Mutating a minibinder against the UPF0346 protein LAR_0745

A glutamine stands out on a helix of the target, the UPF0346 protein LAR_0745 from Limosilactobacillus reuteri subsp. reuteri. Flanked by a tyrosine and a phenylalanine, it offers a hydrogen-bonding amide amid aromatic and methionine side chains.

The target sequence is: MRMSFYQFLMTQRNPNSADEVQQFANNAFFDTTFPKHSEDFDEISHYLEENADYLPSMTIFDEAWQRYIDAMN

The starting binder, 76 residues long, is: MIKLTKLEYVEKLGKNILYFKAIDEDGNKIIIDAFGGNIGVFLVQDDDEEDEDLEPVELDEESIEKVYKAYEKYKQ

Modelled complex:
């Protein structure tokens, strides 16, 4: 897989959306410490749990991850 | 906002993602991931995409139109 999760996530930005994954993407745009090259679920999950004050629930990340996997298949 | 001076289709990633490389007015490297009518755009610093910081950026309106035209051409 050549596309990182962060690259996928940035295709999901939509400032006017109520979609929680798109709001996650909107906020992650400003997260300068995001592991932008990672394709590893556990690495990103750990990062978000410890650093992502802007993410209301890890359930939103799980959904975003599923969208990423679906886009690559 | 970034203005593109060069835009190149590179390859399809996965089923529906188109990957482009571009150059801005200052000669900086840009990569673009296009999926479902939306785009993710990054300024690439240093040597290459594998080791470099990706800085998410926004394109000006004219450059966005160029990318969408290229997307429509290559999405088939």
């Amino acid at each position: 897989m050549r596309m990182s999760f962060y690259q996928f996530l940035m295709t999901q930005r939509n400032p006017n959306s109520a979609d929680e994954v798109q709001q996650f993407a909107n906020n992650a745009f400003f997260d300068t410490t995001f592991p932008k090259h990672s394709e590893d679920f556990d690495e990103i999950s750990h990062y978000l749990e410890e650093n992502a004050d802007y993410l209301p629930s890890m359930t939103i990340f799980d959904e975003a991850w599923q969208r990423y996997i679906d886009a690559m298949n | 906002m970034i203005k593109l001076t060069k835009l190149e289709y590179v390859e399809k990633l996965g089923k529906n993602i188109l990957y482009f490389k571009a150059i801005d007015e200052d000669g900086n490297k840009i990569i673009i991931d296009a999926f479902g009518g939306n785009i993710g755009v990054f300024l690439v610093q240093d040597d290459d995409e594998e080791d470099e910081d990706l800085e998410p950026v926004e394109l000006d309106e004219e450059s966005i139109e160029k990318v969408y035209k290229a997307y429509e051409k290559y999405k088939q």

Every structure and outcome here is computed, and none comes from measurement.

At the start, binder Asp33 hydrogen-bonds to that glutamine, target Gln7. The binder's strands also set Ile17, Phe35 and Phe42 against the target's helices, while a loop carrying Glu52, Leu54, Pro56 and Glu58 reaches target His37, Phe29 and Arg13. Each candidate is made from the best design so far and compared with it, and mutations are always in the binder.

Candidate 1. Asparagine 16 to isoleucine, phenylalanine 35 to tyrosine, glycine 40 to aspartate and glutamate 50 to asparagine give a variant modelled to bind far less favorably than the start. Phe35 originally rests on target Phe8, Thr11 and Ala71, but the variant cannot be placed reliably. A charge at position 40, beside target Met10, may be unwelcome, though no single mutation can be blamed. All four are dropped.

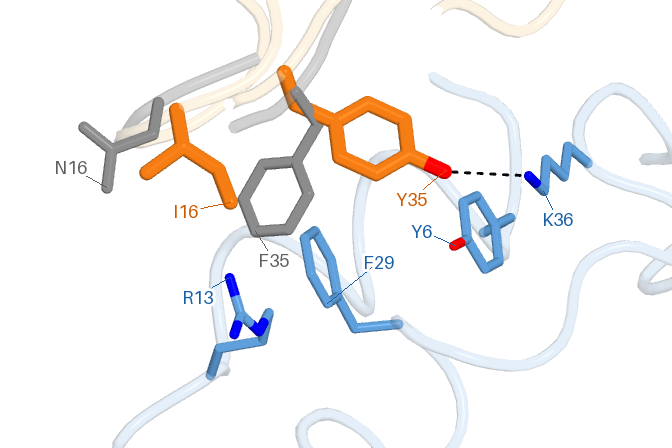
Phenylalanine 35 to tyrosine and asparagine 16 to isoleucine, with the old binder laid onto the new pose, old side chains gray, new ones orange, and target Tyr6, Arg13, Phe29 and Lys36 blue. Here and below, any dashes link polar atoms that lie close in one sampled model; only those that persist from model to model count as bonds in the text.

Candidate 2. The aspartate 33 to leucine mutation is predicted to compromise affinity severely. Asp33 lies against target Met3 and hydrogen-bonds to Gln7, whereas leucine yields no dependable binding arrangement. Leucine is similar in size but its side chain cannot hydrogen-bond, which suggests that the glutamine needs a polar partner. Aspartate stays.

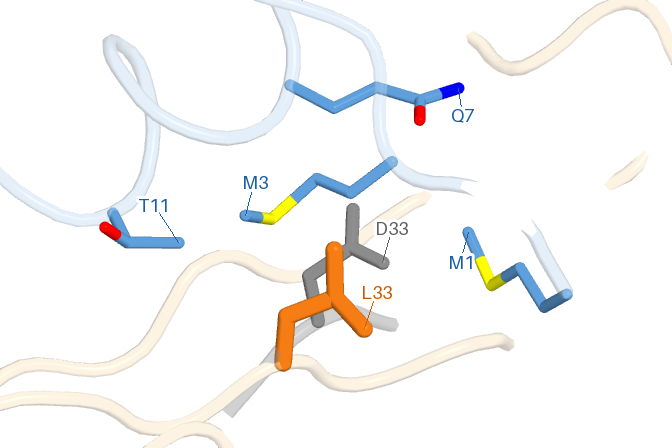
Aspartate 33 to leucine, with target Met1, Met3, Gln7 and Thr11.

Candidate 3. This combines glutamate 11 to glutamine, phenylalanine 35 to glycine, glycine 40 to phenylalanine and valine 57 to tryptophan. All told, it is expected to bind far more weakly. Position 35 loses its packing on target Phe8, Thr11 and Ala71, and the binder sits differently, with its new Phe40 against target Met3, Gln7 and Thr11. Binder Gln11 and Trp57 make no lasting contact. The added ring apparently cannot replace the deleted one, and the set is discarded.

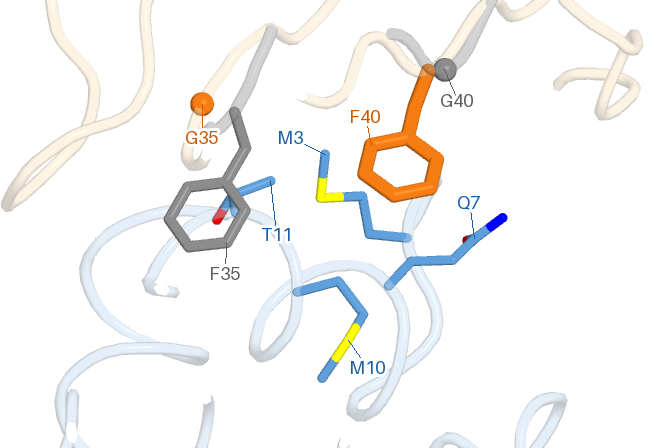
Phenylalanine 35 to glycine and glycine 40 to phenylalanine, with the old binder overlaid on the new pose beside target Met3, Gln7, Met10 and Thr11.

Candidate 4. After leucine 54 to glutamate, the modelled interface is plausibly much less stable. Leu54 nestles against target Gln7 and His37, while glutamate leaves the binder's placement uncertain. Even polar residues offer surfaces for nonpolar packing, and a carboxylate probably pays heavily to shed its water here. Leucine stays.

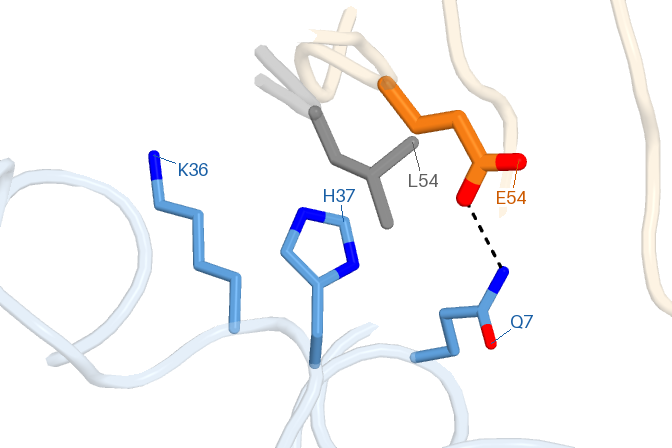
Leucine 54 to glutamate, with target Gln7, Lys36 and His37.

Candidate 5. In the computed complex, the leucine 54 to tyrosine variant binds less favorably than the best design so far. Tyrosine keeps the contact with target His37 but loses Gln7. Gains elsewhere, with binder Glu11 meeting target Met1 and binder Lys15 hydrogen-bonding to the backbone of target Ala71 and Asn73, do not compensate. Leucine's compact, branched shape seems to fit better and is retained.

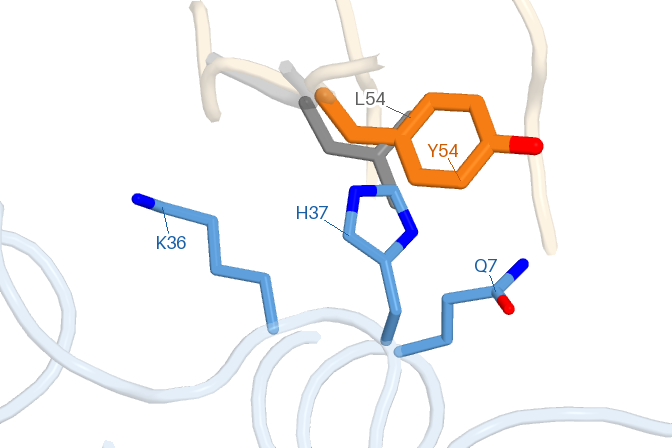
Leucine 54 to tyrosine, with target Gln7, Lys36 and His37.

Candidate 6. Together, asparagine 38 to arginine, glycine 40 to histidine, phenylalanine 42 to arginine and proline 56 to isoleucine sharply reduce predicted affinity. Beforehand, Phe42 covers target Tyr6, Gln7 and Met10, and Pro56 meets target Tyr6 and Phe29. Afterwards no trustworthy pose emerges. Adding charge and bulk along this largely nonpolar patch is a likely cause, though the effects cannot be separated. None is kept.

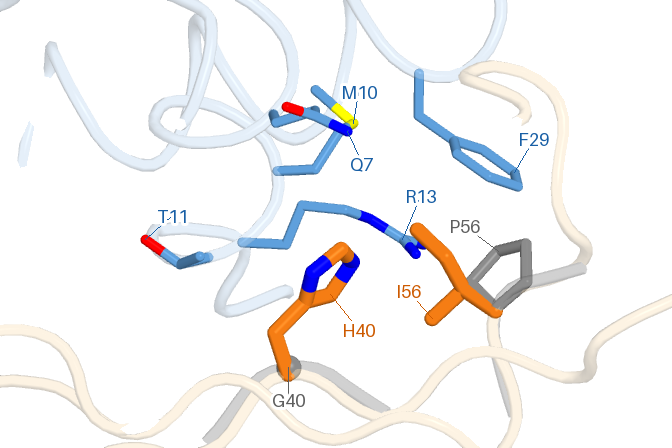
Proline 56 to isoleucine and glycine 40 to histidine, with the old binder overlaid on the new pose beside target Gln7, Met10, Thr11, Arg13 and Phe29.

Candidate 7. All told, the isoleucine 39 to leucine variant is predicted to bind about as before. Either isomer only grazes target Met10 and Thr11 from the fourth strand, as suits so conservative a swap. Contacts gained elsewhere, including binder Tyr19 on target Met1, bring no clear benefit, so isoleucine remains.

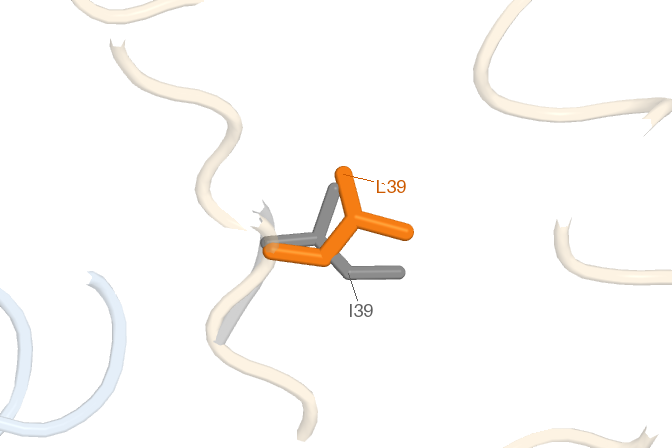
Isoleucine 39 to leucine, with no target residue close enough to draw.

Candidate 8. After tyrosine 19 to leucine, the computed interface is plausibly as stable as before. This second-strand position trades a glancing contact with target Gln7 for packing on Met1. Leucine suits methionine chemically, but a contact at the very end of the target chain may be worth little. The mutation is not adopted.

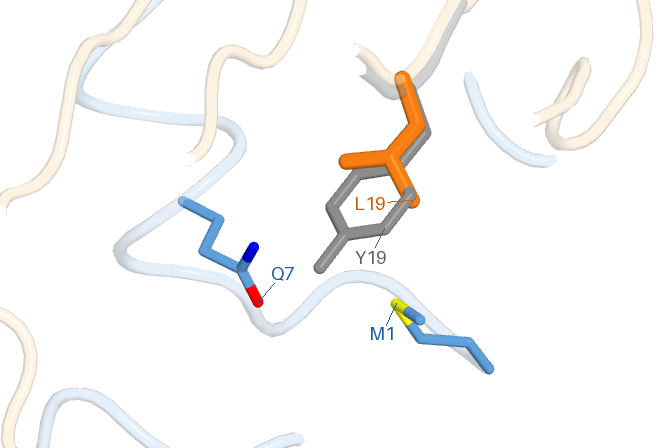
Tyrosine 19 to leucine, with target Met1 and Gln7.

Candidate 9. In the modelled complex, the phenylalanine 35 to tyrosine variant binds more favorably than the best design so far. The third-strand ring still sits on target Phe8, Thr11 and Ala71, and binder Tyr19 now reaches target Met1. The hydroxyl makes no evident hydrogen bond to the target, so the contacts hardly explain the gain. This becomes the best design so far, showing that a losing set such as candidate 1 can hide a useful mutation.

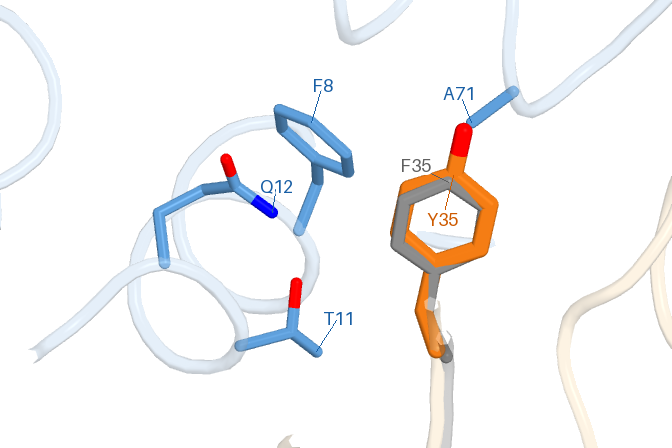
Phenylalanine 35 to tyrosine, with target Phe8, Thr11, Gln12 and Ala71.

Candidate 10. Glycine 14 to alanine, aspartate 33 to asparagine, tyrosine 35 to leucine and asparagine 38 to glycine jointly boost predicted affinity. Ala14, with its added methyl, packs against target Met72, and Asn33 keeps the contact with target Met3 and the hydrogen bond to Gln7 without carrying a charge. Leu35 retains only target Thr11, which Gly38 merely skims, and binder Lys15 leaves target Asn73. The methyl or the neutral amide may outweigh those losses, but neither is isolated. All four are carried forward.

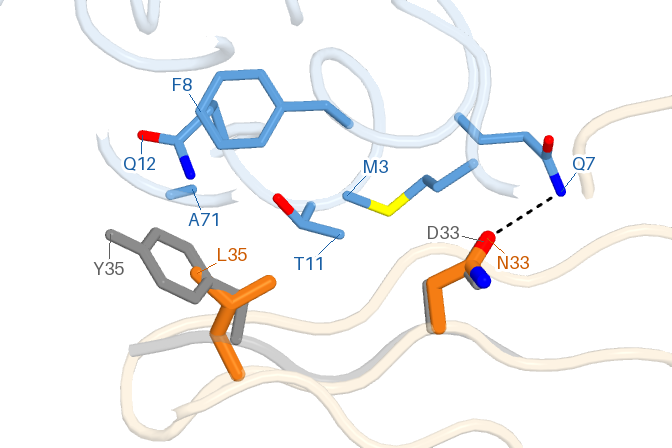
Tyrosine 35 to leucine and aspartate 33 to asparagine, with target Met3, Gln7, Phe8, Thr11 and Ala71.

Candidate 11. With asparagine 33 to aspartate, leucine 35 to phenylalanine, glycine 38 to asparagine and glycine 40 to alanine, the variant is expected to bind far more weakly. Locally it looks well connected: Asp33 holds target Gln7, Phe35 regains target Phe8 and Ala71, Asn38 bonds to the backbone of target Thr11, and Ala40 presses on target Met10 and Thr11. Yet binder Ile17, Pro56 and Glu58 lose their packing on target Ala71, Met10 and Phe29, respectively. The methyl at 40 may wedge the surfaces apart, although the other three mutations also undo much of candidate 10. The set is dropped.

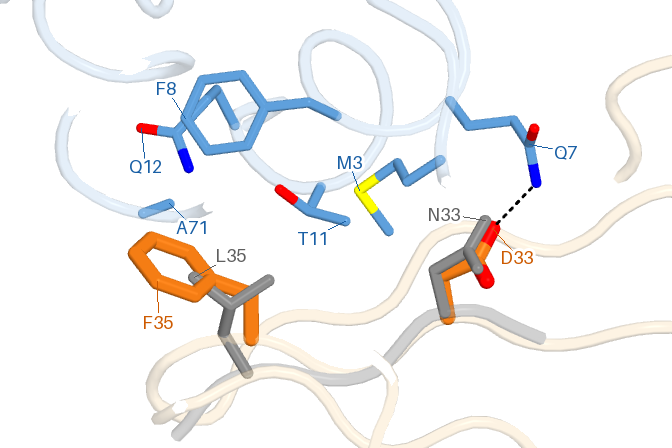
Leucine 35 to phenylalanine and asparagine 33 to aspartate, with target Met3, Gln7, Phe8, Thr11 and Ala71.

Candidate 12. After tyrosine 19 to arginine, asparagine 33 to aspartate, leucine 35 to serine and valine 44 to alanine, the predicted interface is about as stable as before. Asp33 loses the hydrogen bond to target Gln7, while Ser35 forms one to the backbone of target Thr11. Arg19 only brushes the target, and Ala44 stays clear. Elsewhere, packing shifts from target Ala71 and Met72 toward Met3 and Phe8. Gains and losses seem to cancel, and nothing is adopted.

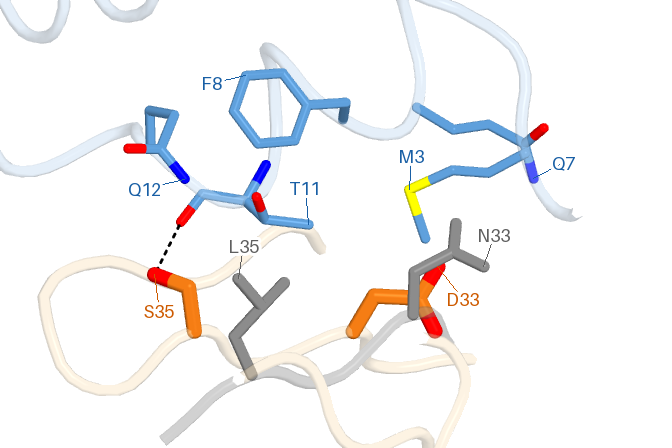
Asparagine 33 to aspartate and leucine 35 to serine, with target Met3, Gln7, Phe8, Thr11 and Gln12.

Candidate 13. Isoleucine 39 to leucine, glutamate 52 to tyrosine, glutamate 61 to serine and tyrosine 68 to leucine give a variant modelled to bind slightly more favorably. Position 52 keeps its backbone hydrogen bond to target His37 and now packs against that residue too, a natural role for an aromatic ring. Binder Leu35 gains target Phe8, while binder Pro56 loses target Met10. Leu39 remains marginal, and Ser61 and Leu68, on the binder's helix, make no lasting contact. Tyr52 is a plausible but unproven contributor, and all four enter the best design so far.

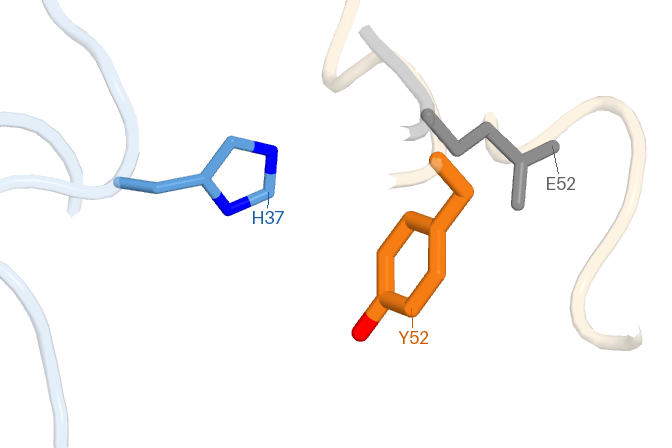
Glutamate 52 to tyrosine, with target His37.

Candidate 14. Alanine 14 to asparagine, isoleucine 17 to serine, asparagine 33 to aspartate and valine 57 to isoleucine together compromise predicted affinity. Position 14 loosens from target Met72, and position 17 gives up its packing on target Met3 and Ala71. Contacts at 33 and 57 are unchanged. Polar side chains probably serve this nonpolar patch poorly, despite a new hydrogen bond from binder Asn16 to the backbone of target Ala71. The set is discarded.

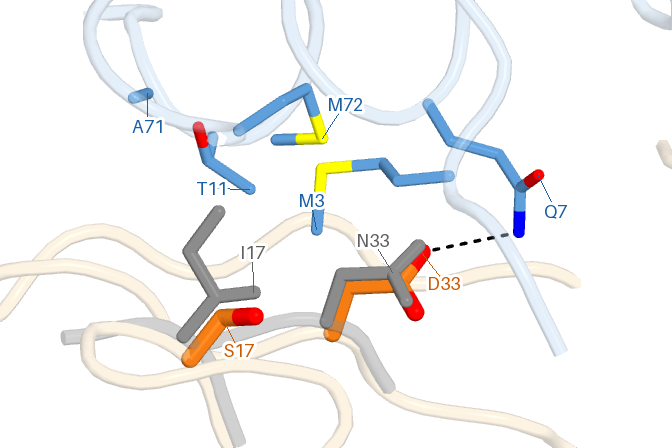
Asparagine 33 to aspartate and isoleucine 17 to serine, with target Met3, Gln7, Thr11, Ala71 and Met72.

Candidate 15. All told, the lysine 75 to isoleucine variant is expected to bind much the same. Neither side chain engages the target from this helical position. Binder Tyr52 adds a hydrogen bond to target His37 and binder Leu54 meets target Lys36, without evident benefit. Lysine stays.

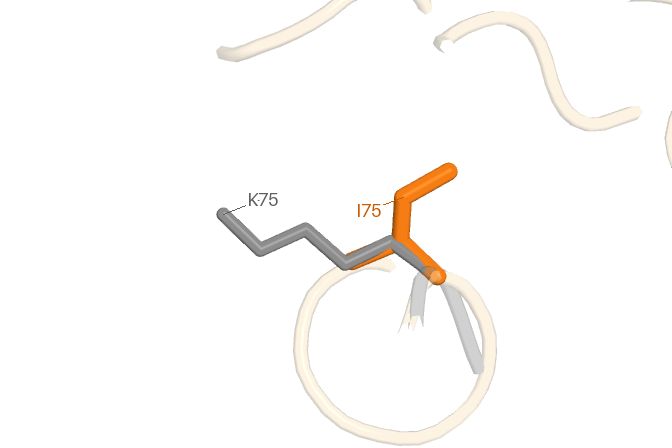
Lysine 75 to isoleucine, with no target residue near enough to show.

Candidate 16. After leucine 43 to arginine, the modelled interface is plausibly as stable as before. Neither residue holds a target contact, although binder Leu54 again picks up target Lys36. Side chains alternate along a strand, so with Phe42 facing the target, position 43 probably points away. Leucine is retained.

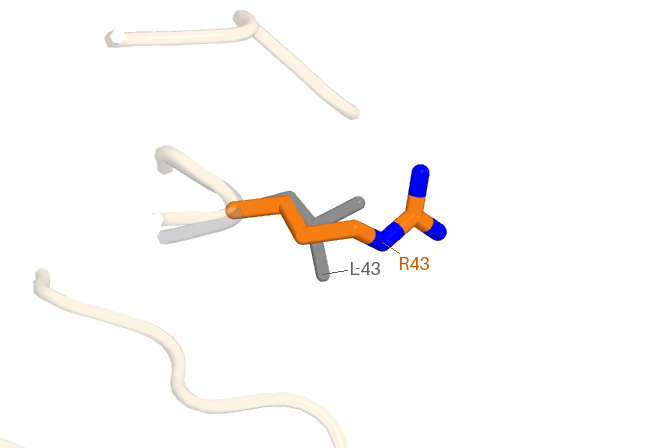
Leucine 43 to arginine, with no target residue within drawing range.

Candidate 17. In the computed complex, the leucine 39 to alanine variant binds less favorably than the best design so far. Both residues only skim target Met10 and Thr11, yet binder Ala14, Ile17 and Leu35 lose target Met72, Ala71 and Phe8, respectively. Since isoleucine and leucine perform alike here, a large aliphatic side chain may brace the sheet that presents those residues. Leucine stays.

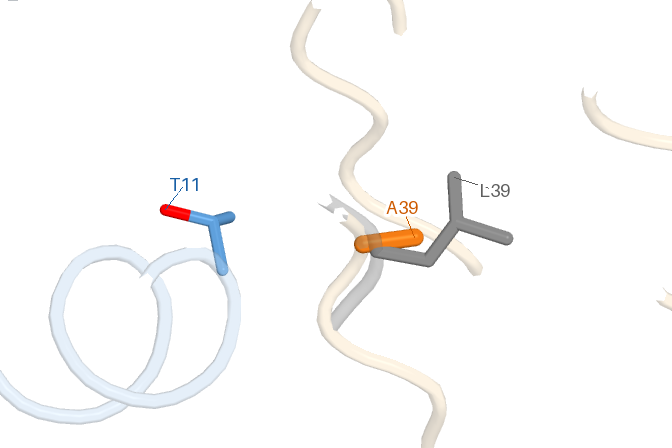
Leucine 39 to alanine, with target Thr11.

Candidate 18. Leucine 18 to alanine, tyrosine 19 to glutamate, lysine 29 to arginine and glycine 37 to glutamate leave predicted affinity about unchanged. Positions 18, 29 and 37 have no lasting target contact before or after. Position 19 lets go of target Met1, while binder Leu13 gains target Met3, again suggesting that position 19 is permissive. None is carried forward.

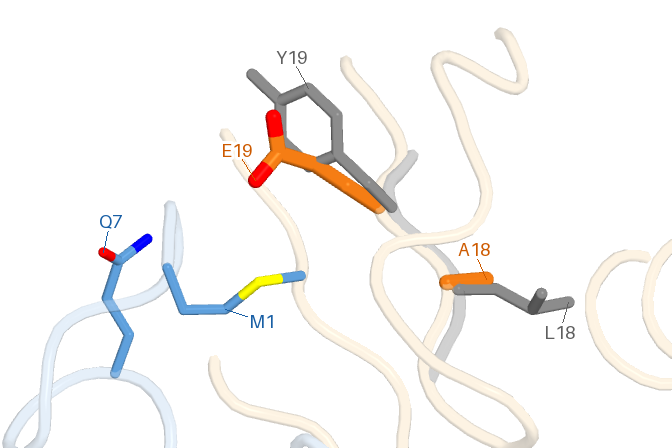
Tyrosine 19 to glutamate and leucine 18 to alanine, with target Met1 and Gln7.

The best design overall is candidate 13, which has a confidently modelled interface and is predicted to bind far better than the start. It carries the new residues Ala14, Asn33, Leu35 and Gly38 from candidate 10, together with Leu39, Tyr52, Ser61 and Leu68.

Its sequence is: MIKLTKLEYVEKLAKNILYFKAIDEDGNKIIINALGGGLGVFLVQDDDEEDYDLEPVELDSESIEKVLKAYEKYKQ

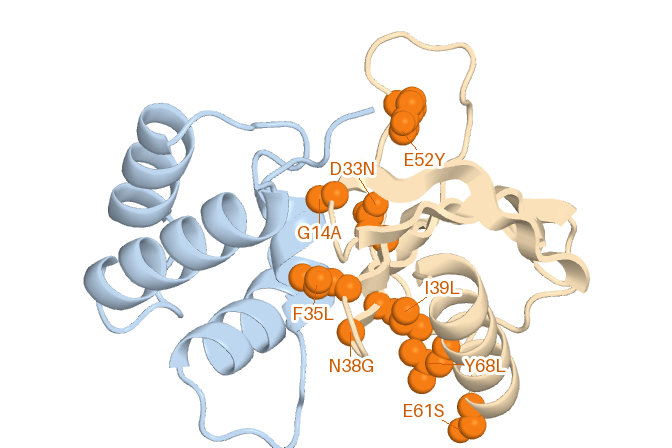
The whole final complex, with the target pale blue, the binder pale orange and side chains that differ from the start as orange spheres.

Against this target, the predictions favor a polar partner for Gln7 surrounded by nonpolar packing. At binder position 33, asparagine or aspartate can supply the hydrogen bond. Around it, binder Phe42 covers target Tyr6, Gln7 and Met10, Ile17 meets target Met3 and Ala71, and Ala14 meets target Met72, though these positions are only varied in groups. Position 35 packs against target Thr11 and is adaptable: tyrosine beats phenylalanine, and leucine or serine can serve alongside other mutations. Position 39 favors leucine or isoleucine despite scant direct contact.

In the binder's loop, the predictions favor leucine at 54 against target Gln7 and His37, and perhaps an aromatic ring at 52. The best design also keeps Pro56 on target Tyr6 and Phe29, and a salt bridge from Glu58 to target Arg13. The predictions argue against leucine at 33, alanine at 39, and glutamate or tyrosine at 54, and less directly against polar residues at 14 and 17. Position 40 is safest as glycine, since every candidate that enlarges it fares far worse, although always in company with other mutations.